A tryptophan on a loop of the target, a HIT domain-containing protein from the Patescibacteria group, marked one side of the binding site. Beside it lay an open strand edge and, beyond that, helices bearing both hydrophobic and charged side chains. Every structure and binding outcome described here came from computation, and none from measurement.

Target sequence: MDGGHIAILPKVKVEDRTKLSSALAKEVIKLTMVVGEAMTLGLNRRGIDVARINYQDMGNWTPTFHIHLFGRAKSAKFQKFGEAVYLPKRETGFYDGFLPLNESDIKEIRKEIERILATEKYRDF

Starting minibinder, 81 residues: MPIIFDEDGNIKELKPVEDGGLKHYKLMLDDNGVFIAEVILEGDFVIVIIAPVKDEEDLEKMEKLLEKLLDEIEKLEKEEQ

Predicted structure:
Amino acid sequence: MDGGHIAILPKVKVEDRTKLSSALAKEVIKLTMVVGEAMTLGLNRRGIDVARINYQDMGNWTPTFHIHLFGRAKSAKFQKFGEAVYLPKRETGFYDGFLPLNESDIKEIRKEIERILATEKYRDF
Amino acid sequence: MPIIFDEDGNIKELKPVEDGGLKHYKLMLDDNGVFIAEVILEGDFVIVIIAPVKDEEDLEKMEKLLEKLLDEIEKLEKEEQ
């Protein structure tokens, strides 16, 4: 994924979003907001032009609740900005020449998560 | 570097990274330092920053490895109580 890929999962397995307690539902929405902002800001600081986050509950492969956050970079070469996220099998050659996020990119995202969680908006969310 | 997964995808060793920030783990495929993800513990949730694996693993395999990791994290958190 040219603009990064993050998953958010509950520590205790939940079948799907309809089985979330009200408290977990509120908590996970908060985290998607924090992480989505952190992906955008952290990667933009790294020179990756993430302009949108796509939030997807799939579960067709692993049938437990988890949310995928796909960073959509305007300059993306593999997951083009104007197209739906497309995850073909690797033997098709689709990923040839793809360079994943490095540790510096990931560190910037983690730093932004820390900073945003500490802001007034999220401290009493 | 923490060593987290062996060549068969089983957790070999789980080492947290403690640098004064968010509690997190680095997921490594083997001793050669093939980095595959960073896992952050936050509240009742786990945030996984995925660096797509150059060793030809797919998203399904990654998700299954994360379930194994969640089981180990649950054990560690119970021991901290």

The binder's fourth strand paired with the target's edge at His5, Ala7 and Leu9, while its helix lay against that tryptophan, Trp61. Each trial made one or two substitutions in the incumbent, the best binder up to that point.

## Trial 1: Asp19

Changing aspartate 19 to glutamate in a binder loop left the rank about the same. The longer side chain formed its salt bridge with target Lys107 instead of Arg110, apparently an even exchange. The starting design remained the incumbent.

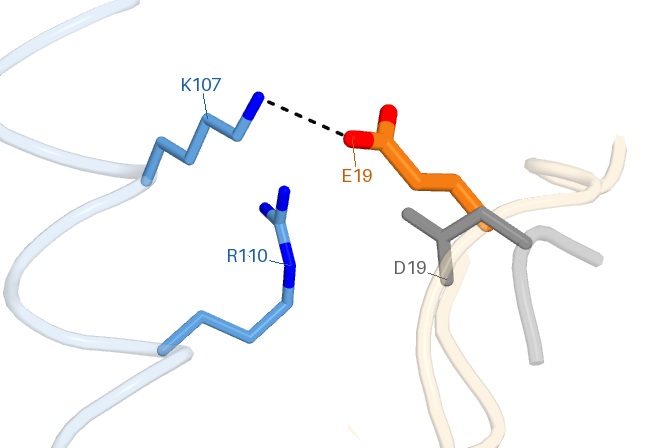
Aspartate 19 (gray) to glutamate (orange), with target Lys107 and Arg110 in blue. Here and below, any dashes link polar atoms that lie close in one sampled model; the text goes by what most predictions agree on, which may be fewer bonds.

## Trial 2: Phe45

Phenylalanine 45 to proline, in the fourth strand, made little difference to computed binding and was not kept. Proline still touched target Leu24 and Glu27 but gave up the ring's other packing. Binder Val46 picked up target Val28 and Leu31, which may have compensated.

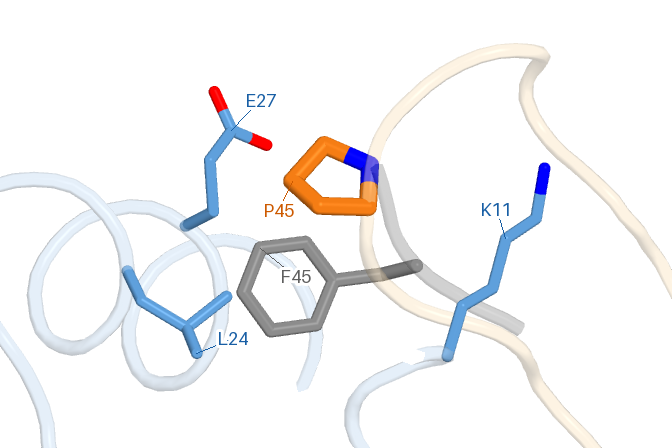
Phenylalanine 45 to proline near target Lys11, Leu24 and Glu27, with the old binder overlaid on the new pose.

## Trial 3: Pro52

Proline 52 to isoleucine, in the loop after the fourth strand, ranked higher and was adopted. Isoleucine retained target Pro100 but lost Phe98, which binder Lys54 now touched, while binder Asp55 reached target Arg90 and Tyr95. Removing proline's backbone constraint may have let the loop settle more favorably.

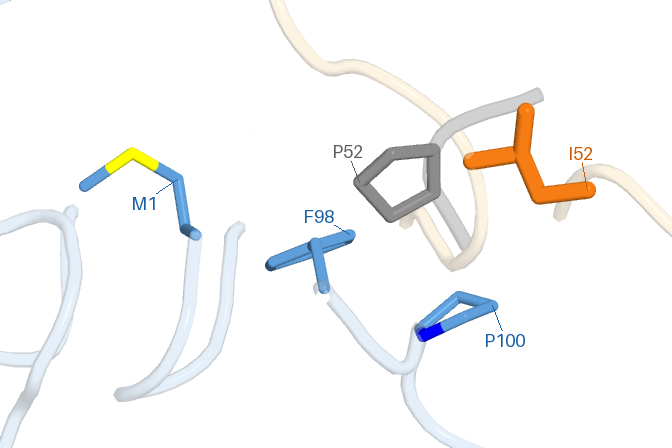
Proline 52 to isoleucine, with target Met1, Phe98 and Pro100.

## Trial 4: Ala51 and Glu60

With alanine 51 to lysine in the same loop and glutamate 60 to lysine in the helix, computed binding went up, and both were carried forward. Where alanine had only grazed the target, Lys51 lay against Ile106 and hydrogen-bonded to the backbone of Leu101, using both its hydrocarbon stem and its amine. Position 60 touched target Trp61 as before. Neither substitution was tested alone, so the credit could not be divided.

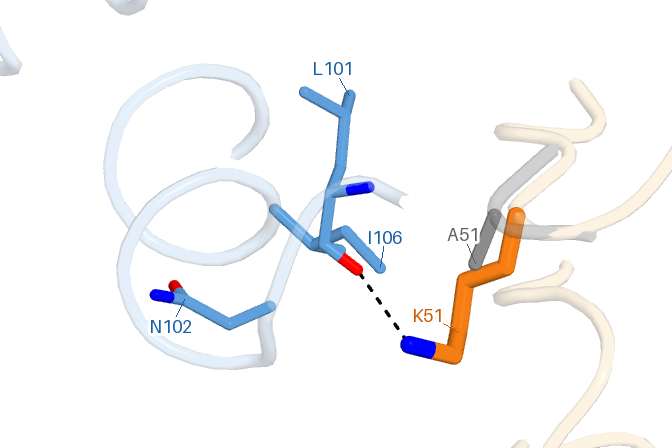
Alanine 51 to lysine, with target Leu101, Asn102 and Ile106.

## Trial 5: Val48 and Leu66

Valine 48 to alanine in the fourth strand, combined with leucine 66 to isoleucine in the helix, ranked lower and was discarded. Backbone pairing with target Ala7 survived, but binder Leu70, Asp71 and Glu77 lost contacts with target Leu9, Lys13 and Lys11, respectively. Either substitution might have altered how the helix sat against the strand.

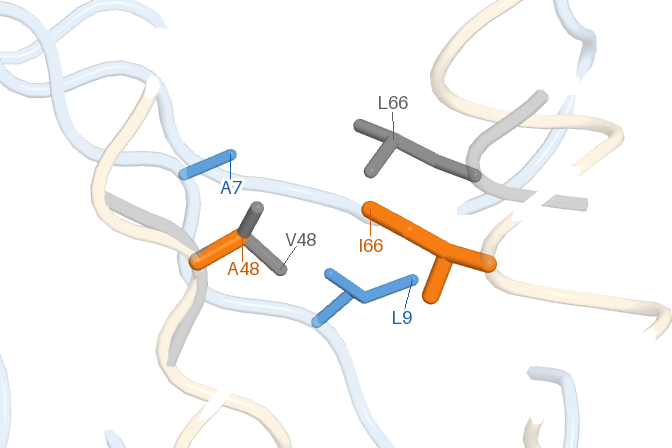
Valine 48 to alanine and leucine 66 to isoleucine, with target Ala7 and Leu9.

## Trial 6: Glu67

Shortening glutamate 67 to aspartate in the helix had no clear effect on rank, and the incumbent stood. Both acids formed a salt bridge with target Lys13 and touched Thr62, suggesting some latitude in length.

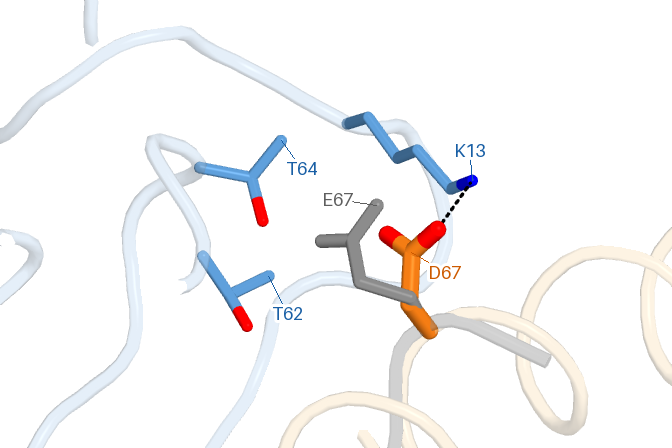
Glutamate 67 to aspartate, with target Lys13, Thr62 and Thr64.

## Trial 7: Phe35 and Leu59

Phenylalanine 35 to leucine in the third strand and leucine 59 to phenylalanine in the helix together sent computed binding down. Leu35 lost target Ile106, while Phe59 reached beyond target Trp61 to His5, His68, Phe70 and Leu87. The cost could have come from lost packing at one site or crowding at the other. Neither was kept.

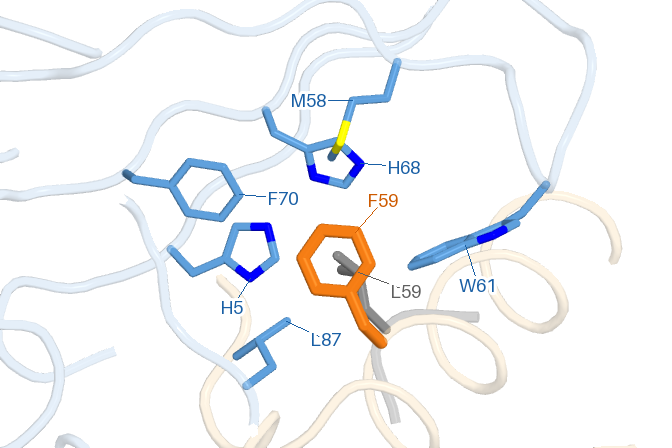
Leucine 59 to phenylalanine among target His5, Met58, Trp61, His68, Phe70 and Leu87.

## Trial 8: Glu38 and Val48

Two strand substitutions, glutamate 38 to asparagine and valine 48 to leucine, ranked level with the incumbent and were set aside. A salt bridge to target Arg110 became a hydrogen bond, while Leu48 added packing against target Ala7 and Leu9. The changes may have been individually neutral or may have offset each other.

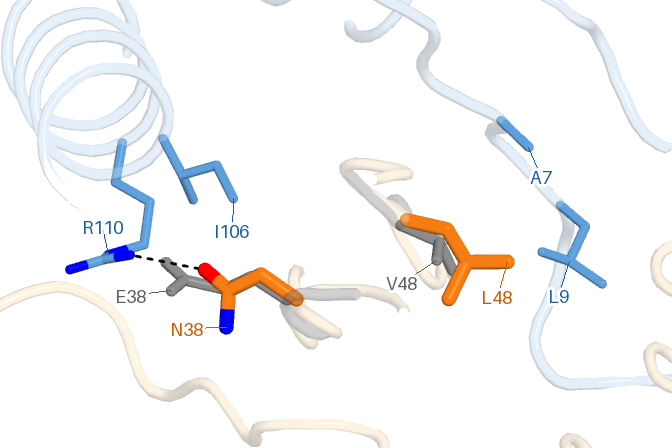
Valine 48 to leucine and glutamate 38 to asparagine, with target Ala7, Leu9, Ile106 and Arg110.

## Trial 9: Glu56 and Lys60

Glutamate 56 to leucine and lysine 60 to arginine, both in the helix, left computed binding steady. Both positions still touched target Trp61, whose broad ring seemed to accept varied partners, and Leu56 also reached target Leu87. The incumbent was retained.

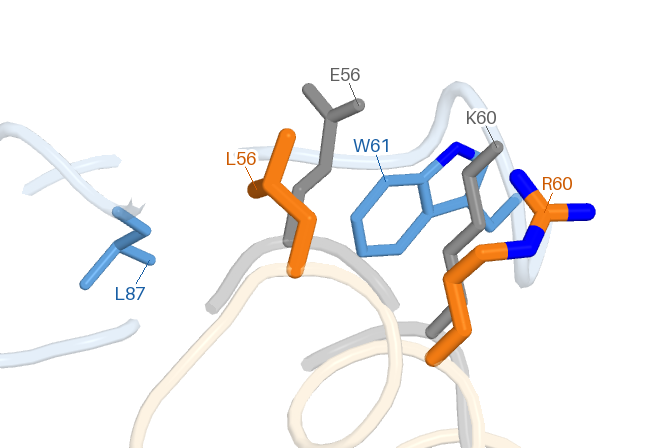
Glutamate 56 to leucine and lysine 60 to arginine, with target Trp61 and Leu87.

## Trial 10: Glu63

Converting glutamate 63 to glutamine lowered the rank and was rejected. From the helix, the carboxylate had hydrogen-bonded to target Thr62, His66 and His68; the amide kept only the bond to His66. Since the two side chains are similar in size, this polar cluster probably preferred a negative charge and two acceptor oxygens.

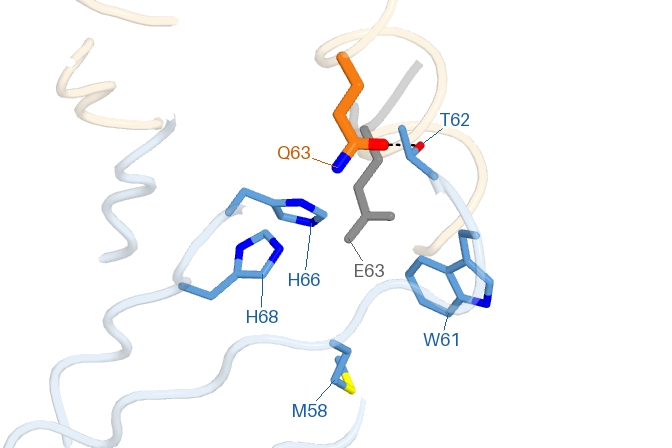
Glutamate 63 to glutamine, with target Met58, Trp61, Thr62, His66 and His68.

## Trial 11: Lys54 and Lys64

Lysine 54 to arginine in the loop, with lysine 64 to glutamate in the helix, ranked about the same and was not adopted. Arg54 kept target Tyr95 and Phe98 and added contact with Arg90, though at the price of bringing like charges together. Position 64 hardly met the target in either form.

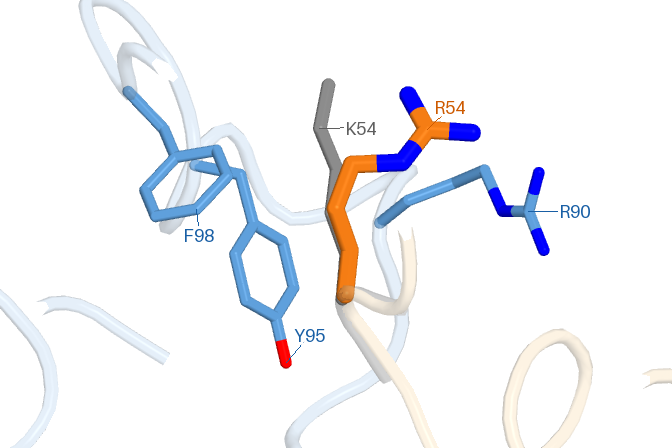
Lysine 54 to arginine, with target Arg90, Tyr95 and Phe98.

## Trial 12: His24

Histidine 24 to serine, in the second strand, raised computed binding and gave a new incumbent. Histidine had rested against target Arg110, which serine scarcely reached. Meanwhile binder Asp19 gained a salt bridge with target Lys107, and the backbone of binder Gly21 bonded to target Glu114. The smaller side chain may have allowed the neighboring loop to fit better.

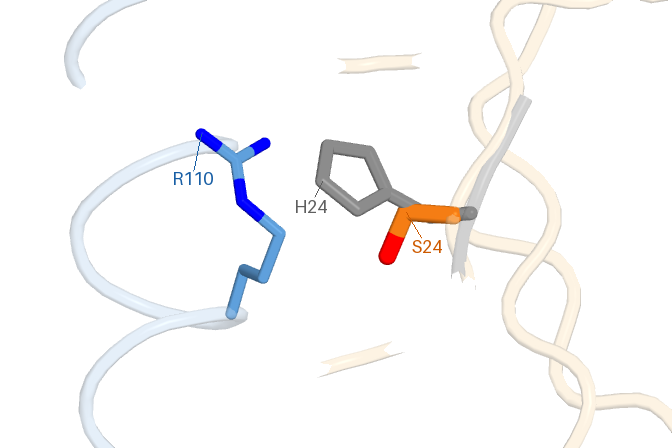
Histidine 24 to serine beside target Arg110.

## Trial 13: Asp19 again

Aspartate 19 to glutamate, now alongside Ser24, again left the rank essentially unchanged. Aspartate had bridged both target Lys107 and Arg110, whereas glutamate paired with and lay along Lys107 alone. Either acid seemed adequate for this basic patch, and aspartate stayed.

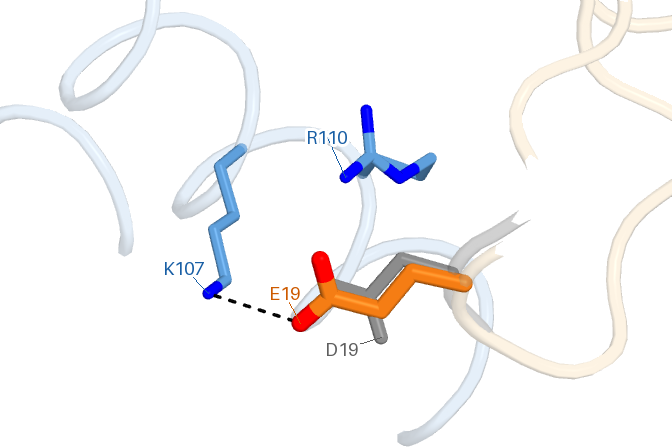
Aspartate 19 to glutamate, with target Lys107 and Arg110.

## Trial 14: Asp55

The loop substitution aspartate 55 to tyrosine produced no clear change in computed binding and was not kept. The salt bridge with target Arg90 disappeared, but tyrosine added packing against target Pro88 and Gly93 and bonded to the backbone of Tyr95. These contacts, with a new salt bridge from binder Glu56 to target Lys89, plausibly made up the loss.

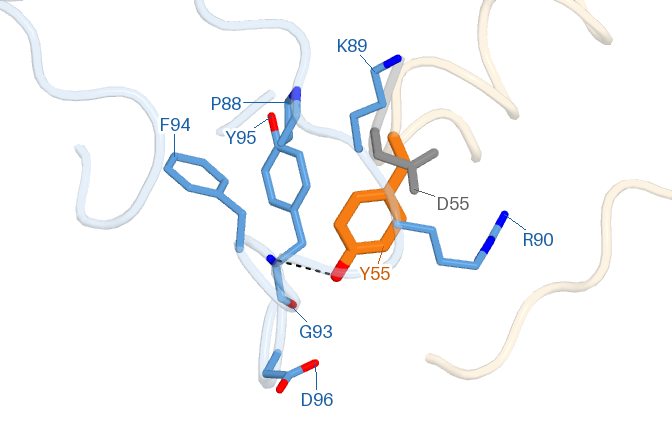
Aspartate 55 to tyrosine, with target Pro88, Lys89, Arg90, Gly93 and Tyr95.

## Trial 15: Gly21 and Lys26

Glycine 21 to lysine in a loop and lysine 26 to glutamate in the second strand ranked lower as a pair and were dropped. Lys21 preserved the backbone bond to target Glu114 and added packing there. Glu26 lost the salt bridge to target Glu103, and binder Phe35 parted from target Glu103 and Ile106. Charge reversal was a plausible cause, although the loss of glycine's flexibility could not be excluded.

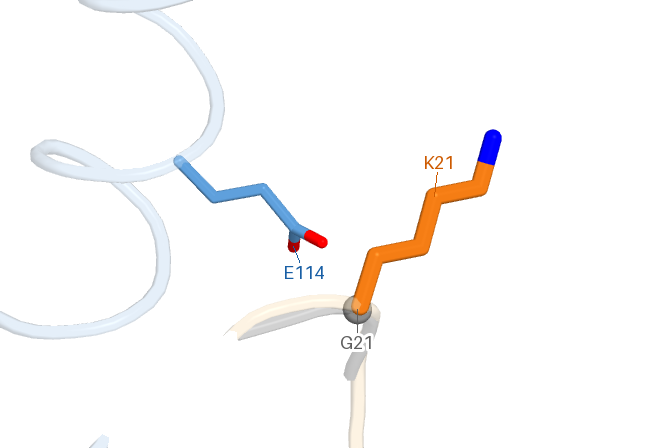
Glycine 21 to lysine beside target Glu114.

## Trial 16: Ile50

Isoleucine 50 to asparagine, in the fourth strand, roughly tied with the incumbent and did not replace it. Backbone pairing and packing with target His5 persisted, and the amide added a hydrogen bond to that residue. The backbone may have mattered more here than the side chain.

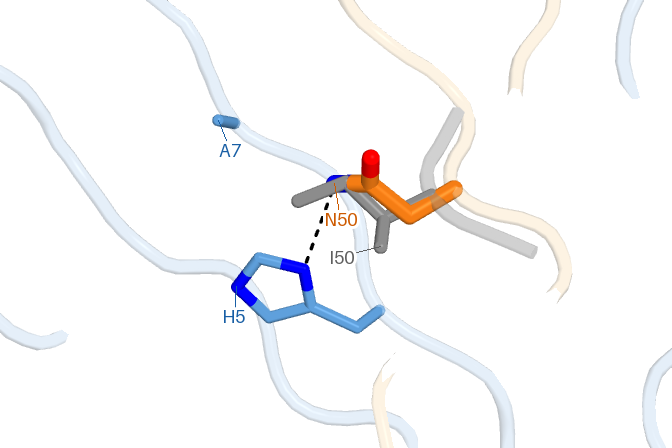
Isoleucine 50 to asparagine, with target His5 and Ala7.

## Trial 17: Val48

On changing valine 48 to tryptophan, computed binding went down sharply, and valine was retained. The backbone bond to target Ala7 remained, yet binder Asp19 lost its bridge to target Arg110, and binder Phe35 lost target Glu103 and Ile106. Local contacts did not explain so large a fall; the bulky indole may have shifted the binder's seating.

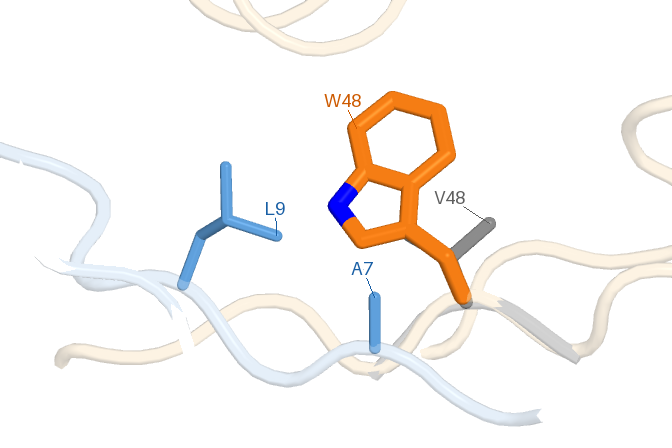
Valine 48 to tryptophan, with target Ala7 and Leu9.

## Trial 18: Asp55 again

Aspartate 55 to lysine ranked lower, leaving the incumbent in place. Lysine put a positive charge beside target Arg90 and lost contact with Lys89 and Tyr95, while binder Asp58 also lost its bridge to that arginine. Because neutral tyrosine had been tolerated, repulsion without compensating contacts was a likelier cause than removal of the acid alone.

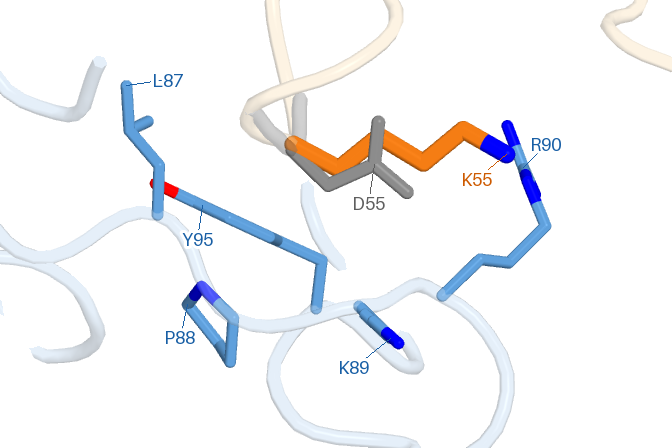
Aspartate 55 to lysine, with target Leu87, Pro88, Lys89, Arg90 and Tyr95.

## Trial 19: Glu42

Glutamate 42 to methionine, in the third strand, left computed binding much as it was and was not adopted. Methionine kept target Leu117 and reached Leu31, a reasonable hydrophobic match that brought no evident benefit.

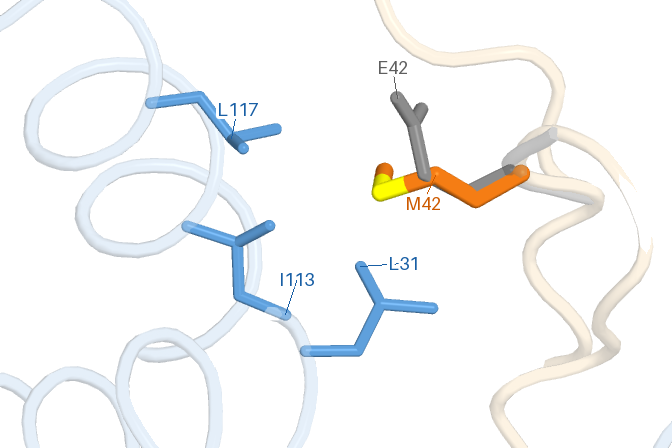
Glutamate 42 to methionine, with target Leu31, Ile113 and Leu117.

## The resulting design

The best design overall emerged from trial 12 and ranked far higher than the start, with a confidently predicted interface. It carried histidine 24 to serine, alanine 51 to lysine, proline 52 to isoleucine and glutamate 60 to lysine.

Final sequence: MPIIFDEDGNIKELKPVEDGGLKSYKLMLDDNGVFIAEVILEGDFVIVIIKIVKDEEDLKKMEKLLEKLLDEIEKLEKEEQ

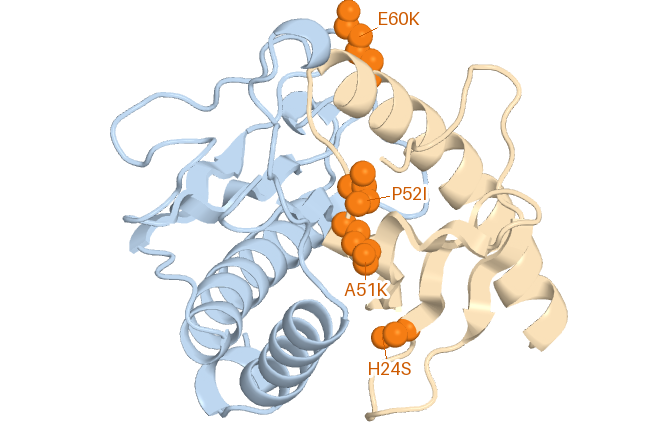
The final complex, with the target pale blue, the binder pale orange and the substituted side chains as orange spheres.

## What the predictions favored

The modelled interface rested on backbone pairing of binder Val46, Val48 and Ile50 with the target's strand edge, while binder Phe45, Ile47 and Ile49 supplied hydrophobic packing, though proline was tolerated at 45. A medium aliphatic side chain appeared to suit position 48.

Around this core, the predictions favored glutamate at 63 for target Thr62, His66 and His68, an acid at 19 for the target's Lys107 and Arg110 patch, and aspartate or tyrosine at 55 beside target Arg90. They preferred small serine to histidine at 24 and isoleucine to proline at 52, and favored lysines at 51 and 60 as a pair.

The changes to avoid were tryptophan at 48 above all, then glutamine at 63 and lysine at 55. Three pairs were also disfavored, with neither member singled out: Ala48 with Ile66, Leu35 with Phe59, and Lys21 with Glu26. Extra packing alone did not reliably raise computed binding.